Designing a minibinder against a RapZ C-terminal domain-containing protein

The target was a RapZ C-terminal domain-containing protein from the Parcubacteria group, possibly a single domain of it. Its site combined a helical face, bearing both hydrophobic and acidic side chains, with a neighbouring strand and loops.

Target sequence: MITLMSWGHKYGNPPANFKFDVSYFKNPWREKETRYSNRETIISFMEQQEGVNKFINNLVQMLVDLNEQFEEEEVKVAICCSAGEYRSPAIVELIGKELSKRKVKCVINHSKESLI

Starting binder, 93 residues: MLKIRPGYTPLQRAEKRLRGAQLARKALLSARTLAQSWQALGVKPEQLQAFVHRRGRRRIVTLAEYVRVDLPRVDPLIVRNARAHGAQARRAS

Structure prediction before any mutation:
């Protein structure tokens, strides 16, 4: 079973087995059109960025293989950006969507810092 | 992870070890694909962090360090040798 969480690097290491930094993707807050946007617009902004879909697909495949390797054991996976507000929660939602399409059991736990 | 339990026969233990190695190899190869895709985007591997849970210990490594771990050996002779050994033991009893 995969447990996904969003996290902010400034709060230290997440309580997870794996941590993936997504701070190198563009921050919706820095873009005029996406600043103060709703959840769906923020997720779409992240999804449309160059290289995000390739990153998500490759990470999803790694998580599918880890889930098979660990069988019934929980695998905790944190997606981290600086504050945990926009980028990491949006990418967690995109990963969770892809895991659901593959019928992989997944639990999503957003940190309290998530704004989406 | 596949666990080996007390009471498993030598053949059952060999089969569990073989399957565990196959799954660990598959996951490591997927991690290598992920690392290559990040390098193609110009992201330095040292900026990518993962930590691996090792039996009662947590170790933080970079993805660059994780993908350099040797692929687990997948050797089907482990099962053949366990099967042959078990058959010999049964004939001796």
């Amino acid at each position: 079973m995969i447990t996904l969480m969003s996290w902010g690097h400034k709060y230290g290491n997440p309580p997870a087995n794996f941590k993936f930094d997504v701070s190198y993707f563009k921050n919706p807050w820095r873009e005029k059109e996406t600043r103060y946007s709703n959840r769906e617009t923020i997720i779409s902004f992240m999804e449309q960025q160059e290289g995000v879909n390739k990153f998500i697909n490759n990470l999803v495949q790694m998580l599918v293989d880890l889930n098979e390797q660990f069988e019934e054991e929980e695998v905790k996976v944190a997606i981290c950006c600086s504050a945990g507000e926009y980028r990491s929660p949006a990418i967690v939602e995109l990963i969770g969507k892809e895991l659901s399409k593959r019928k992989v059991k997944c639990v999503i736990n957003h940190s309290k810092e998530s704004l989406i | 992870m596949l666990k080996i339990r007390p009471g498993y026969t030598p053949l059952q233990r060999a089969e569990k070890r073989l399957r565990g190695a196959q799954l660990a190899r598959k996951a490591l190869l997927s991690a290598r694909t992920l690392a290559q895709s990040w390098q193609a985007l110009g992201v330095k591997p040292e900026q990518l962090q993962a930590f691996v849970h090792r039996r009662g210990r947590r170790r933080i490594v970079t993805l660059a360090e994780y993908v350099r771990v040797d692929l687990p050996r997948v050797d089907p002779l482990i099962v053949r040798n366990a099967r042959a050994h078990g058959a010999q033991a049964r004939r001796a009893s």

Initially, the binder's first helix laid Leu34 and Trp38 against target Phe20 and Phe55, while its Arg19 and Lys26 formed salt bridges in the acidic patch of target Asp65 and Glu68. All structures and binding effects here came from computation, not experiment. Each mutant was made from, and compared with, the current lead, meaning the best design so far. Residues belong to the binder unless assigned to the target.

1. The edits p.Thr33Arg + p.Gln49Trp + p.Ala50Gln replaced residues that grazed target Asn58, Lys19 and Phe18, respectively. Predicted binding was greatly reduced. No reliable complex emerged, although larger side chains may have crowded the binder's first strand against the target.

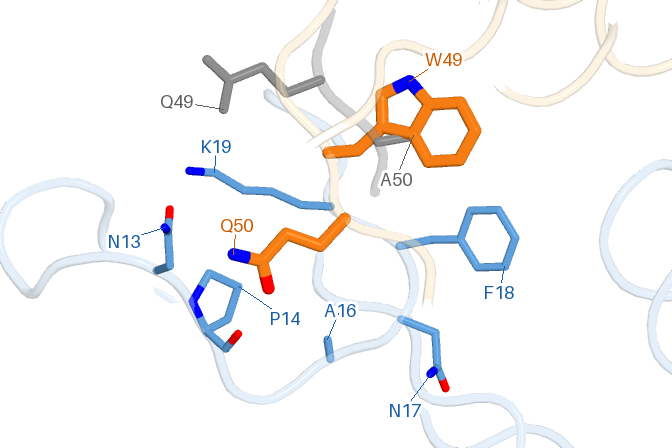
The edits p.Gln49Trp + p.Ala50Gln near target Phe18 and Lys19, with old side chains gray, new ones orange and target residues blue. These views use one predicted model apiece and draw its polar contacts as dashes; the discussion ignores those that don't recur across predictions.

2. In p.Tyr8Asp + p.Leu41Gln, Tyr8 had no lasting contact, and Leu41 in the first helix rested on target Gly51. The mutant ranked far better and became the current lead. Gln41 only skimmed the target, but the binder shifted and Gln47 gained a backbone hydrogen bond with target Asp21. Extended strand pairing may have helped, though neither edit was tested alone.

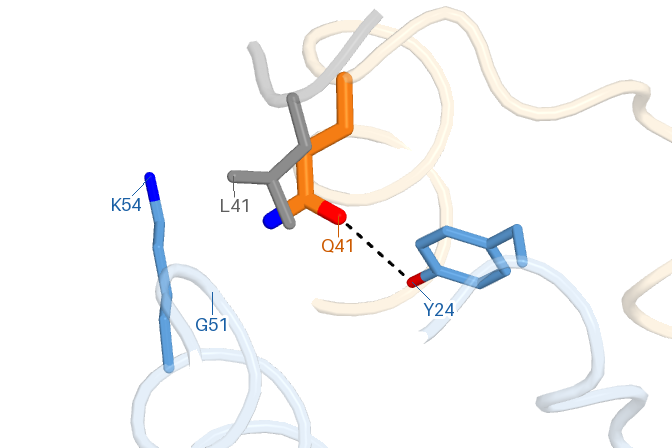
The edit p.Leu41Gln beside target Tyr24, Gly51 and Lys54.

3. Next came p.Met1Tyr + p.Phe51Trp + p.Leu63Tyr. Met1 had contacted target Glu71, Phe51 the target strand and loop around Asn17, and Leu63 target Phe18 and Phe20. The predicted effect was strongly negative. The binder could not be placed reliably, perhaps because bulkier aromatics did not fit.

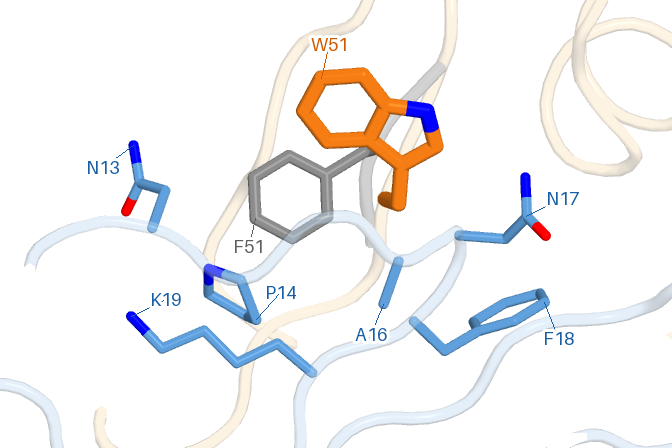
The edit p.Phe51Trp near target Asn13, Asn17 and Lys19.

4. Before p.Ala24Thr + p.Ser30Asn + p.Ala82His, Ala24 brushed target Gln69 and Ala82 had no stable partner. Ser30 lay against target Gln61 and Met62 and hydrogen-bonded to target Asp65. This mutant ranked far worse. Asn30 kept the bond but lost the packing, and Ala27 and Ala31 also lost contacts, suggesting that a small residue let the helix sit closer.

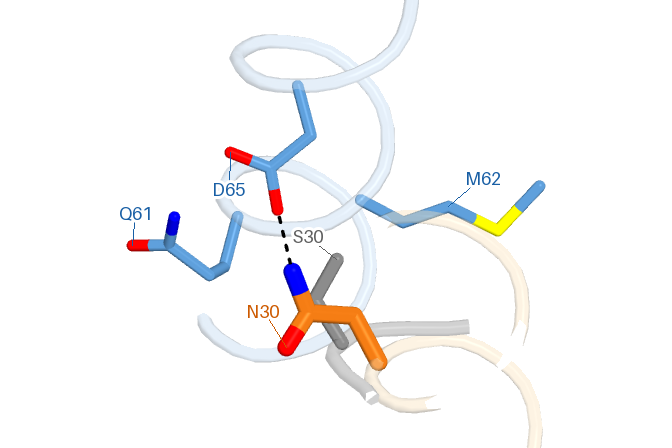
The edit p.Ser30Asn beside target Gln61, Met62 and Asp65.

5. The edits p.Ala24Lys + p.Gln47Asn + p.Gln49Glu changed the alanine near target Gln69 and two glutamines whose backbones paired with target Asp21 and Lys19. A much weaker binder was expected. Lys24 met target Gln69 and Glu49 formed a salt bridge with target Lys19, but the pose moved and position 47 lost its backbone bond. The disruption apparently outweighed the new charge pair.

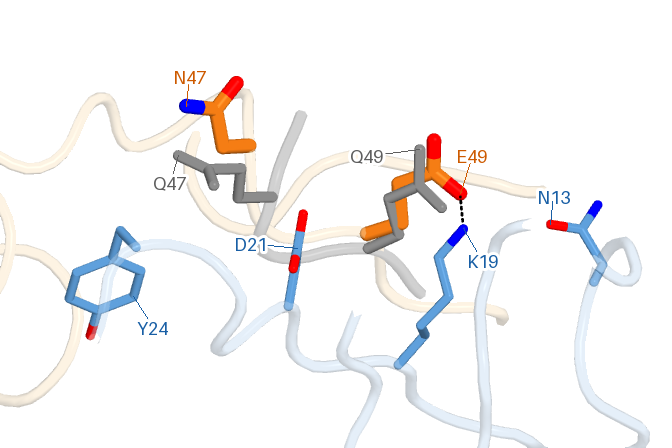
The edits p.Gln47Asn + p.Gln49Glu near target Lys19 and Asp21.

6. In the second helix, p.Tyr66Leu + p.Arg80Glu replaced a ring lying against target Phe18 and an arginine grazing target Glu73. Predicted binding was sharply reduced. Neither new residue held a contact, and the shifted binder lost the backbone bond from Phe51 to target Asn17. The ring may have braced this region.

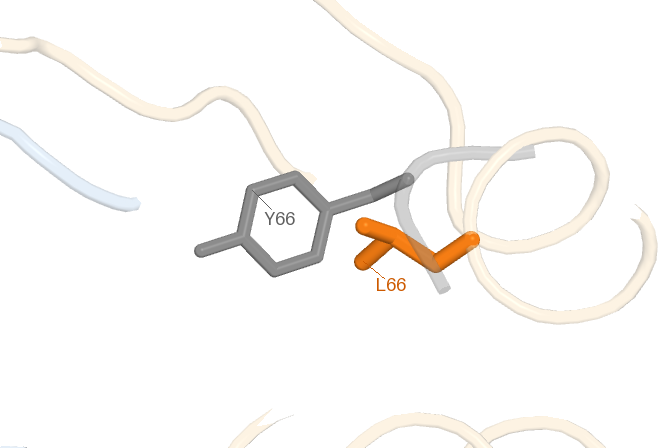
The edit p.Tyr66Leu, with the old binder overlaid on the new pose.

7. With p.Leu2Pro + p.Ala27Leu + p.Val74Arg, the contacts concerned were Leu2's backbone bond to target Glu71, Ala27's packing against target Asp65 and Leu66, and Val74's against target Phe70. The mutant ranked worse. Leu27 kept its partners, but Pro2 and Arg74 disengaged and Lys26 lost its salt bridge to target Asp65. Proline's lack of an amide hydrogen may have contributed.

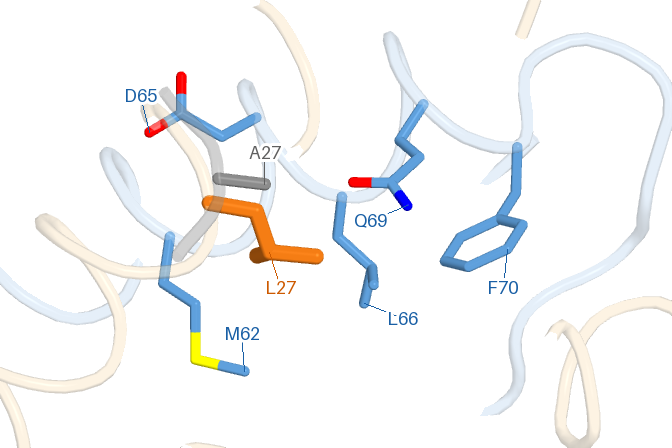
The edit p.Ala27Leu beside target Asp65 and Leu66.

8. The edits p.Lys3Glu + p.Val79Asn + p.His85Asn altered two residues loosely touching target Glu71 and Glu73, and a histidine resting on target Phe70. Predicted binding was essentially unchanged. Asn79 made only glancing contacts and Glu3 and Asn85 held none, suggesting that these positions were peripheral.

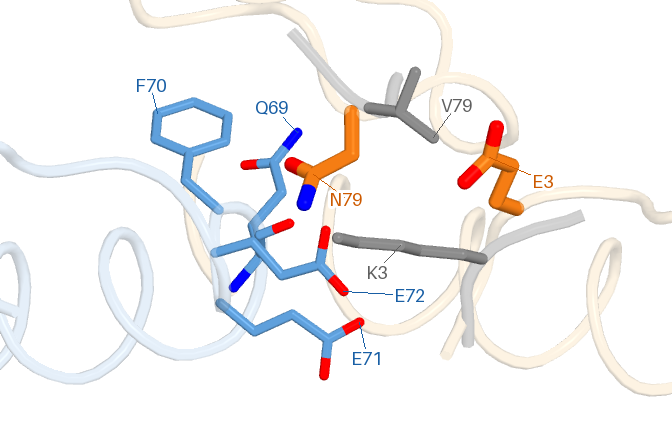
The edits p.Lys3Glu + p.Val79Asn near target Gln69 and Glu71, with the old binder overlaid on the new pose.

9. In p.Ala24Leu + p.Arg58Ala + p.Leu71Met, Ala24 had brushed target Gln69, Arg58 had hydrogen-bonded to the backbone of target Pro14 and Ala16, and Leu71 had touched target Leu66. The predicted effect was strongly negative. Alanine could not supply arginine's bonds, but without a dependable pose the cause stayed uncertain.

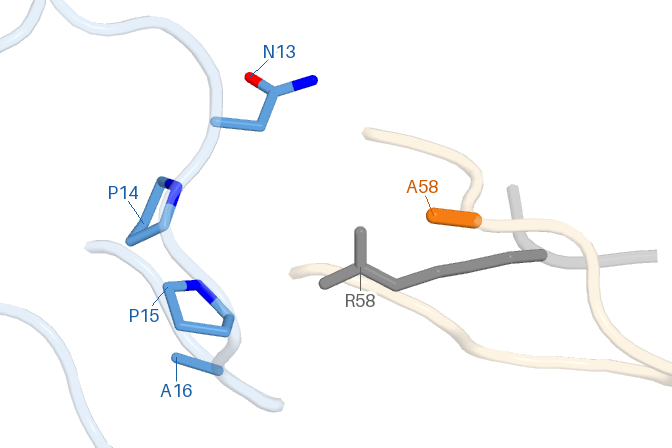
The edit p.Arg58Ala near target Pro14 and Ala16.

10. Along the first helix, p.Lys26Ile + p.Ser30Asn + p.Leu34Val changed the lysine bridging target Asp65 and Glu68, the serine bonded to target Asp65, and the leucine among target Phe55, Asn58, Leu59 and Met62. The mutant ranked far worse. No convincing complex formed, plausibly because charge pairing and hydrophobic reach were lost together.

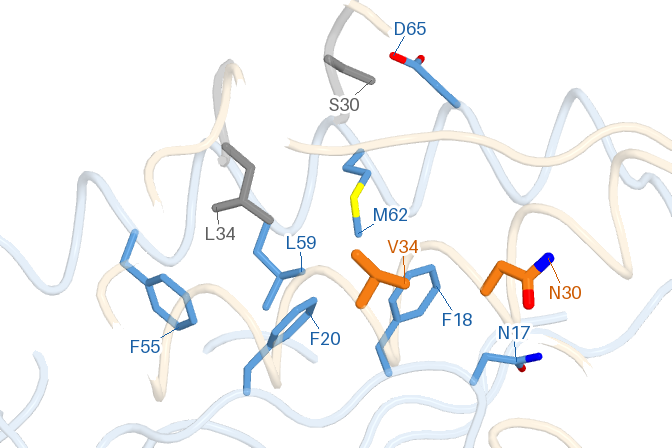
The edits p.Ser30Asn + p.Leu34Val, overlaid on the earlier pose near target Phe55, Met62 and Asp65.

11. The edits p.Phe51Leu + p.Asn81Gln + p.Gly86Leu replaced the ring spread around target Asn17, an asparagine with a backbone bond to target Glu73, and a glycine skimming target Ala16 and Asn17. Predicted binding was improved, making this the current lead. Leu51 retained only target Asn17, Gln81 and Leu86 held no contacts, and Arg58 lost its bonds. The shifted pose brought Trp38 onto target Phe25, but the contacts did not clearly explain the gain.

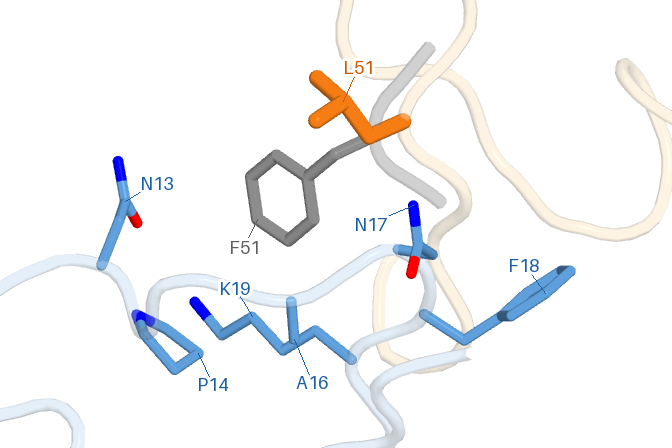
The edit p.Phe51Leu near target Asn17, Phe18 and Lys19.

12. Before p.Leu2Lys + p.Ser37Asp + p.Ala50Val, Leu2 bonded to target Glu71, Ser37 bonded to target Asn58, and Ala50 lay on target Phe18. This was expected to be a weaker binder. Asp37 and Val50 kept those contacts, and Asp37 also reached target Lys54. Lys2 lost the backbone bond, one possible cause.

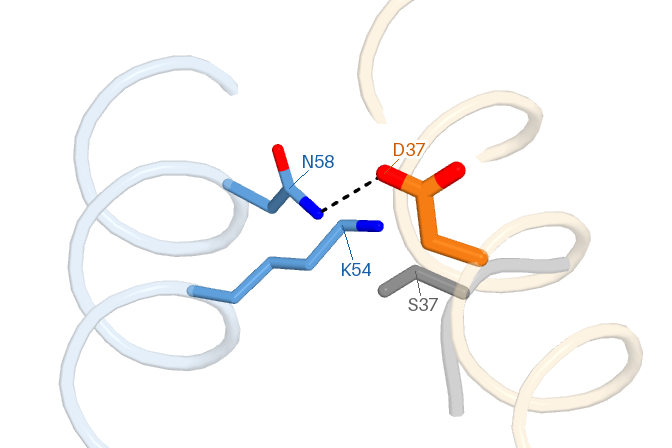
The edit p.Ser37Asp beside target Lys54 and Asn58.

13. The edits p.Ala24His + p.Ser37Met + p.Ala50Phe enlarged three small residues facing target Gln69, Asn58 and Phe18. Predicted binding was greatly reduced. All three gained packing, yet position 37's hydrogen bond, Arg19's salt bridge and Trp38's contact with target Phe25 disappeared. Added bulk probably disturbed the fit elsewhere.

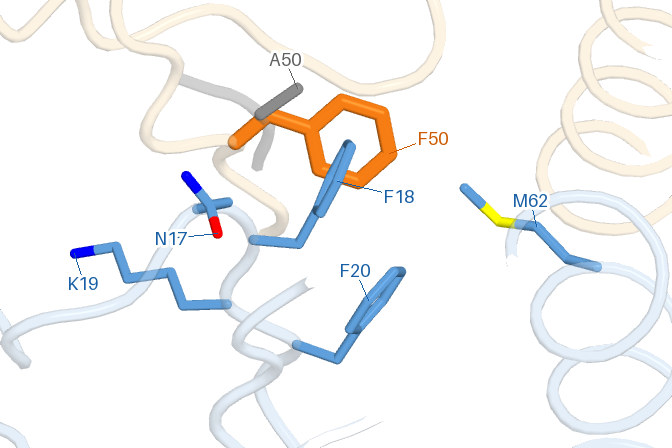
The edit p.Ala50Phe near target Phe18, Phe20 and Met62.

14. In p.Met1Gln + p.Leu51Phe + p.Pro76Ala, Met1 had a backbone bond to target Glu71, Leu51 engaged target Asn17, and Pro76 had no stable partner. The mutant ranked better and became the current lead. Gln1 and Ala76 made little or no contact, while Phe51 regained target Asn13, Phe18 and Lys19, and Arg58 recovered its bonds. The ring may have helped, but the opposite swap had also accompanied a gain, so companion edits or context probably mattered.

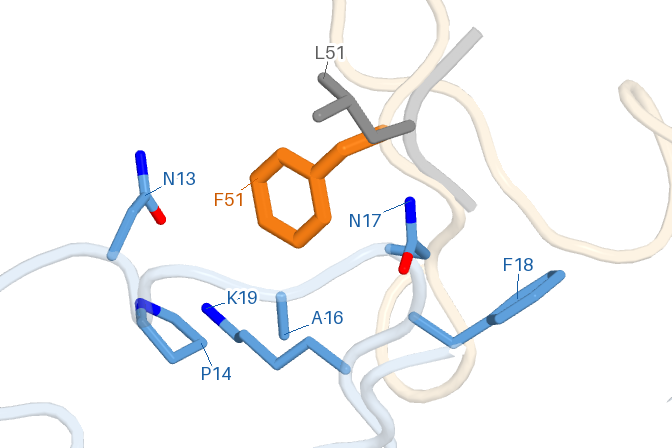
The edit p.Leu51Phe near target Asn13, Asn17 and Phe18.

15. The edits p.Val43Gly + p.Gln47Leu + p.Ala82Lys changed loop residues touching target Tyr24 and Asp21, plus an alanine off the interface. The predicted effect was about neutral. Gly43 only grazed target Tyr24, and Lys82 stayed unengaged. Leu47 lost the side-chain hydrogen bond but kept the backbone one, which apparently mattered more.

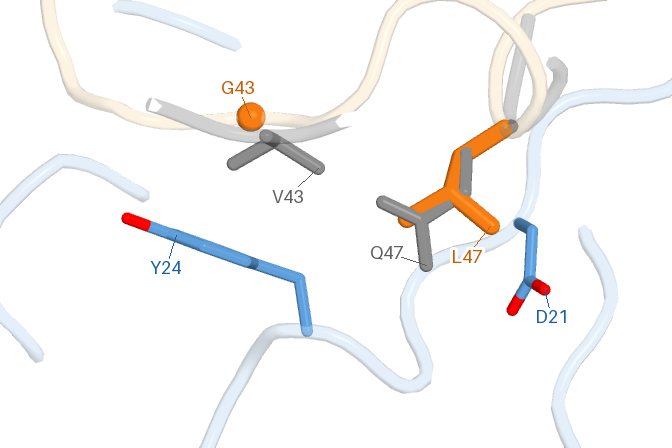
The edits p.Val43Gly + p.Gln47Leu beside target Asp21 and Tyr24.

16. Before p.Gln1Met + p.Val43Gly + p.Leu86Glu, Gln1 brushed target Glu71, Val43 rested on target Tyr24, and Leu86 had no lasting contact. The mutant ranked about the same. Met1 and Gly43 touched lightly and Glu86 remained free, suggesting that these side chains contributed little.

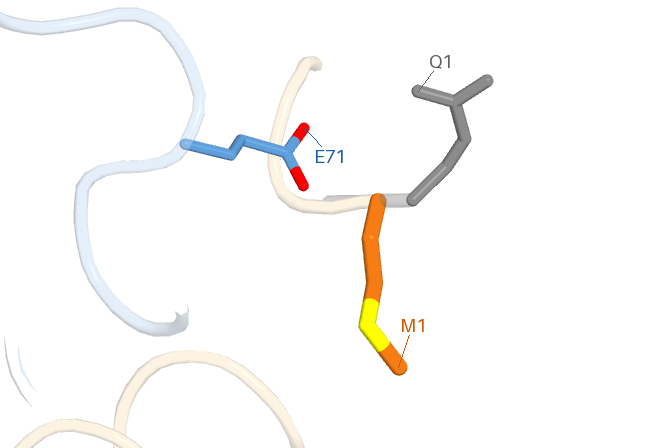
The edit p.Gln1Met near target Glu71.

17. With p.Leu34Gly + p.Trp38Leu + p.Ala50Gln, the residues replaced were Leu34 on target Phe20, Phe55, Asn58 and Leu59, Trp38 on target Tyr24, Phe25 and Phe55, and Ala50 on target Phe18. A far weaker binder was expected. No trustworthy pose was found, probably reflecting lost hydrophobic packing, although glycine could also have loosened the helix and Gln50 had already appeared in a poorly ranked mutant.

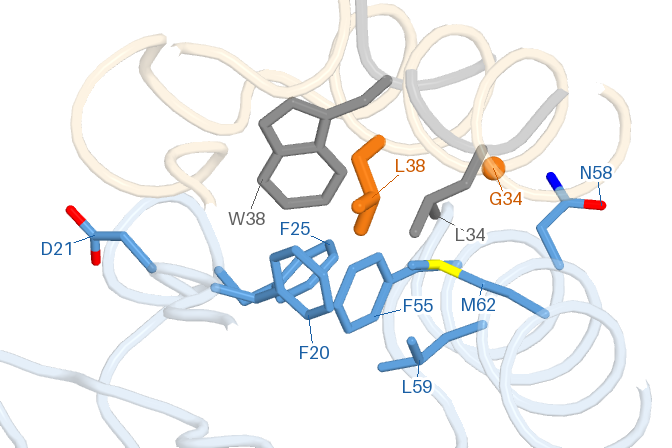
The edits p.Leu34Gly + p.Trp38Leu, overlaid on the earlier pose near target Phe20, Phe25 and Phe55.

18. In p.Lys26Ile + p.Ala31Leu + p.Leu63Ile, Lys26 had paired with target Asp65 and Glu68, Ala31 had touched target Met62, and Leu63 had covered target Phe18, Phe20 and Met62. Predicted binding was much reduced. Leu31 added target Phe18, but Ile63 left target Met62, and the salt bridges from positions 26 and 19 vanished. Leaving the acidic patch unpaired was a likely cost.

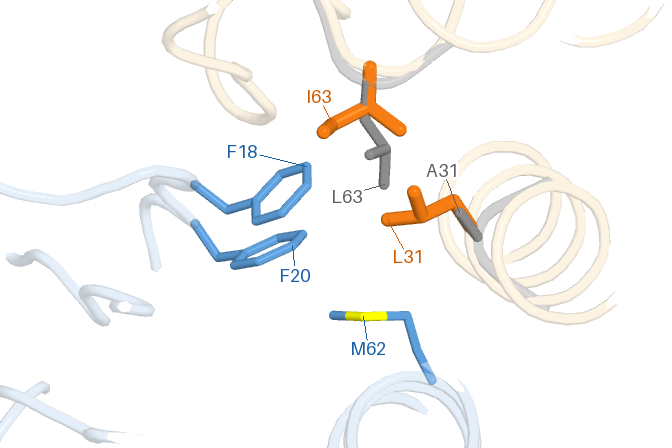
The edits p.Ala31Leu + p.Leu63Ile beside target Phe18, Phe20 and Met62.

19. The edits p.Val43Gly + p.Gln47Gly + p.Tyr66Phe changed residues contacting target Tyr24, Asp21 and Phe18, respectively. Predicted binding was roughly unchanged. Gly43 made only light contact, but Gly47 kept the backbone bond and Phe66 the packing, suggesting that the glutamine side chain and tyrosine hydroxyl were dispensable.

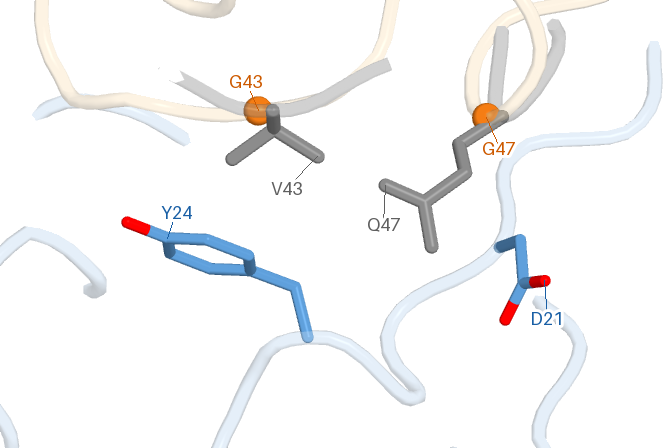
The edits p.Val43Gly + p.Gln47Gly near target Asp21 and Tyr24.

The best design overall was mutant 14, carrying p.Met1Gln + p.Tyr8Asp + p.Leu41Gln + p.Pro76Ala + p.Asn81Gln + p.Gly86Leu. It ranked far better than the start, and its interface was predicted with confidence.

Final binder: QLKIRPGDTPLQRAEKRLRGAQLARKALLSARTLAQSWQAQGVKPEQLQAFVHRRGRRRIVTLAEYVRVDLPRVDALIVRQARAHLAQARRAS

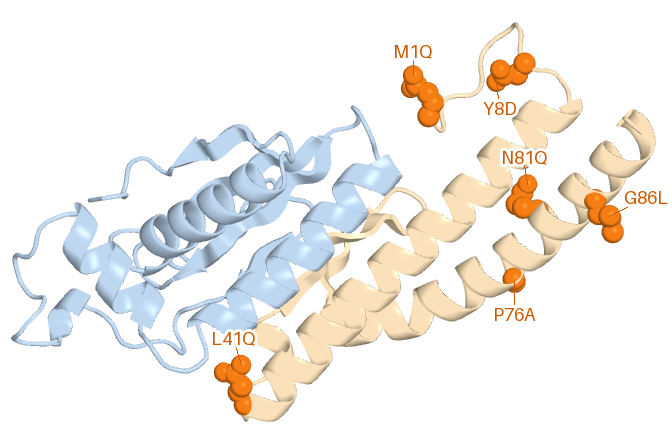
The final complex, with the target pale blue, the binder pale orange and side chains differing from the start as orange spheres.

The predictions favored a first helix with large hydrophobic Leu34 and Trp38 on the target's aromatic patch, positive Arg19 and Lys26 at its acidic patch, and small hydrogen-bonding serines at 30 and 37. They also favored backbone pairing from binder positions 47, 49 and 51 to target Asp21, Lys19 and Asn17, with phenylalanine or leucine at 51. Around target Phe18, the preferred set was small Ala50, Leu63 and an aromatic ring at 66. Because edits came in groups, these preferences remained inferences. The changes to avoid were shrinking the hydrophobic anchors, removing the positive charges, crowding small interface positions and breaking the backbone pairing.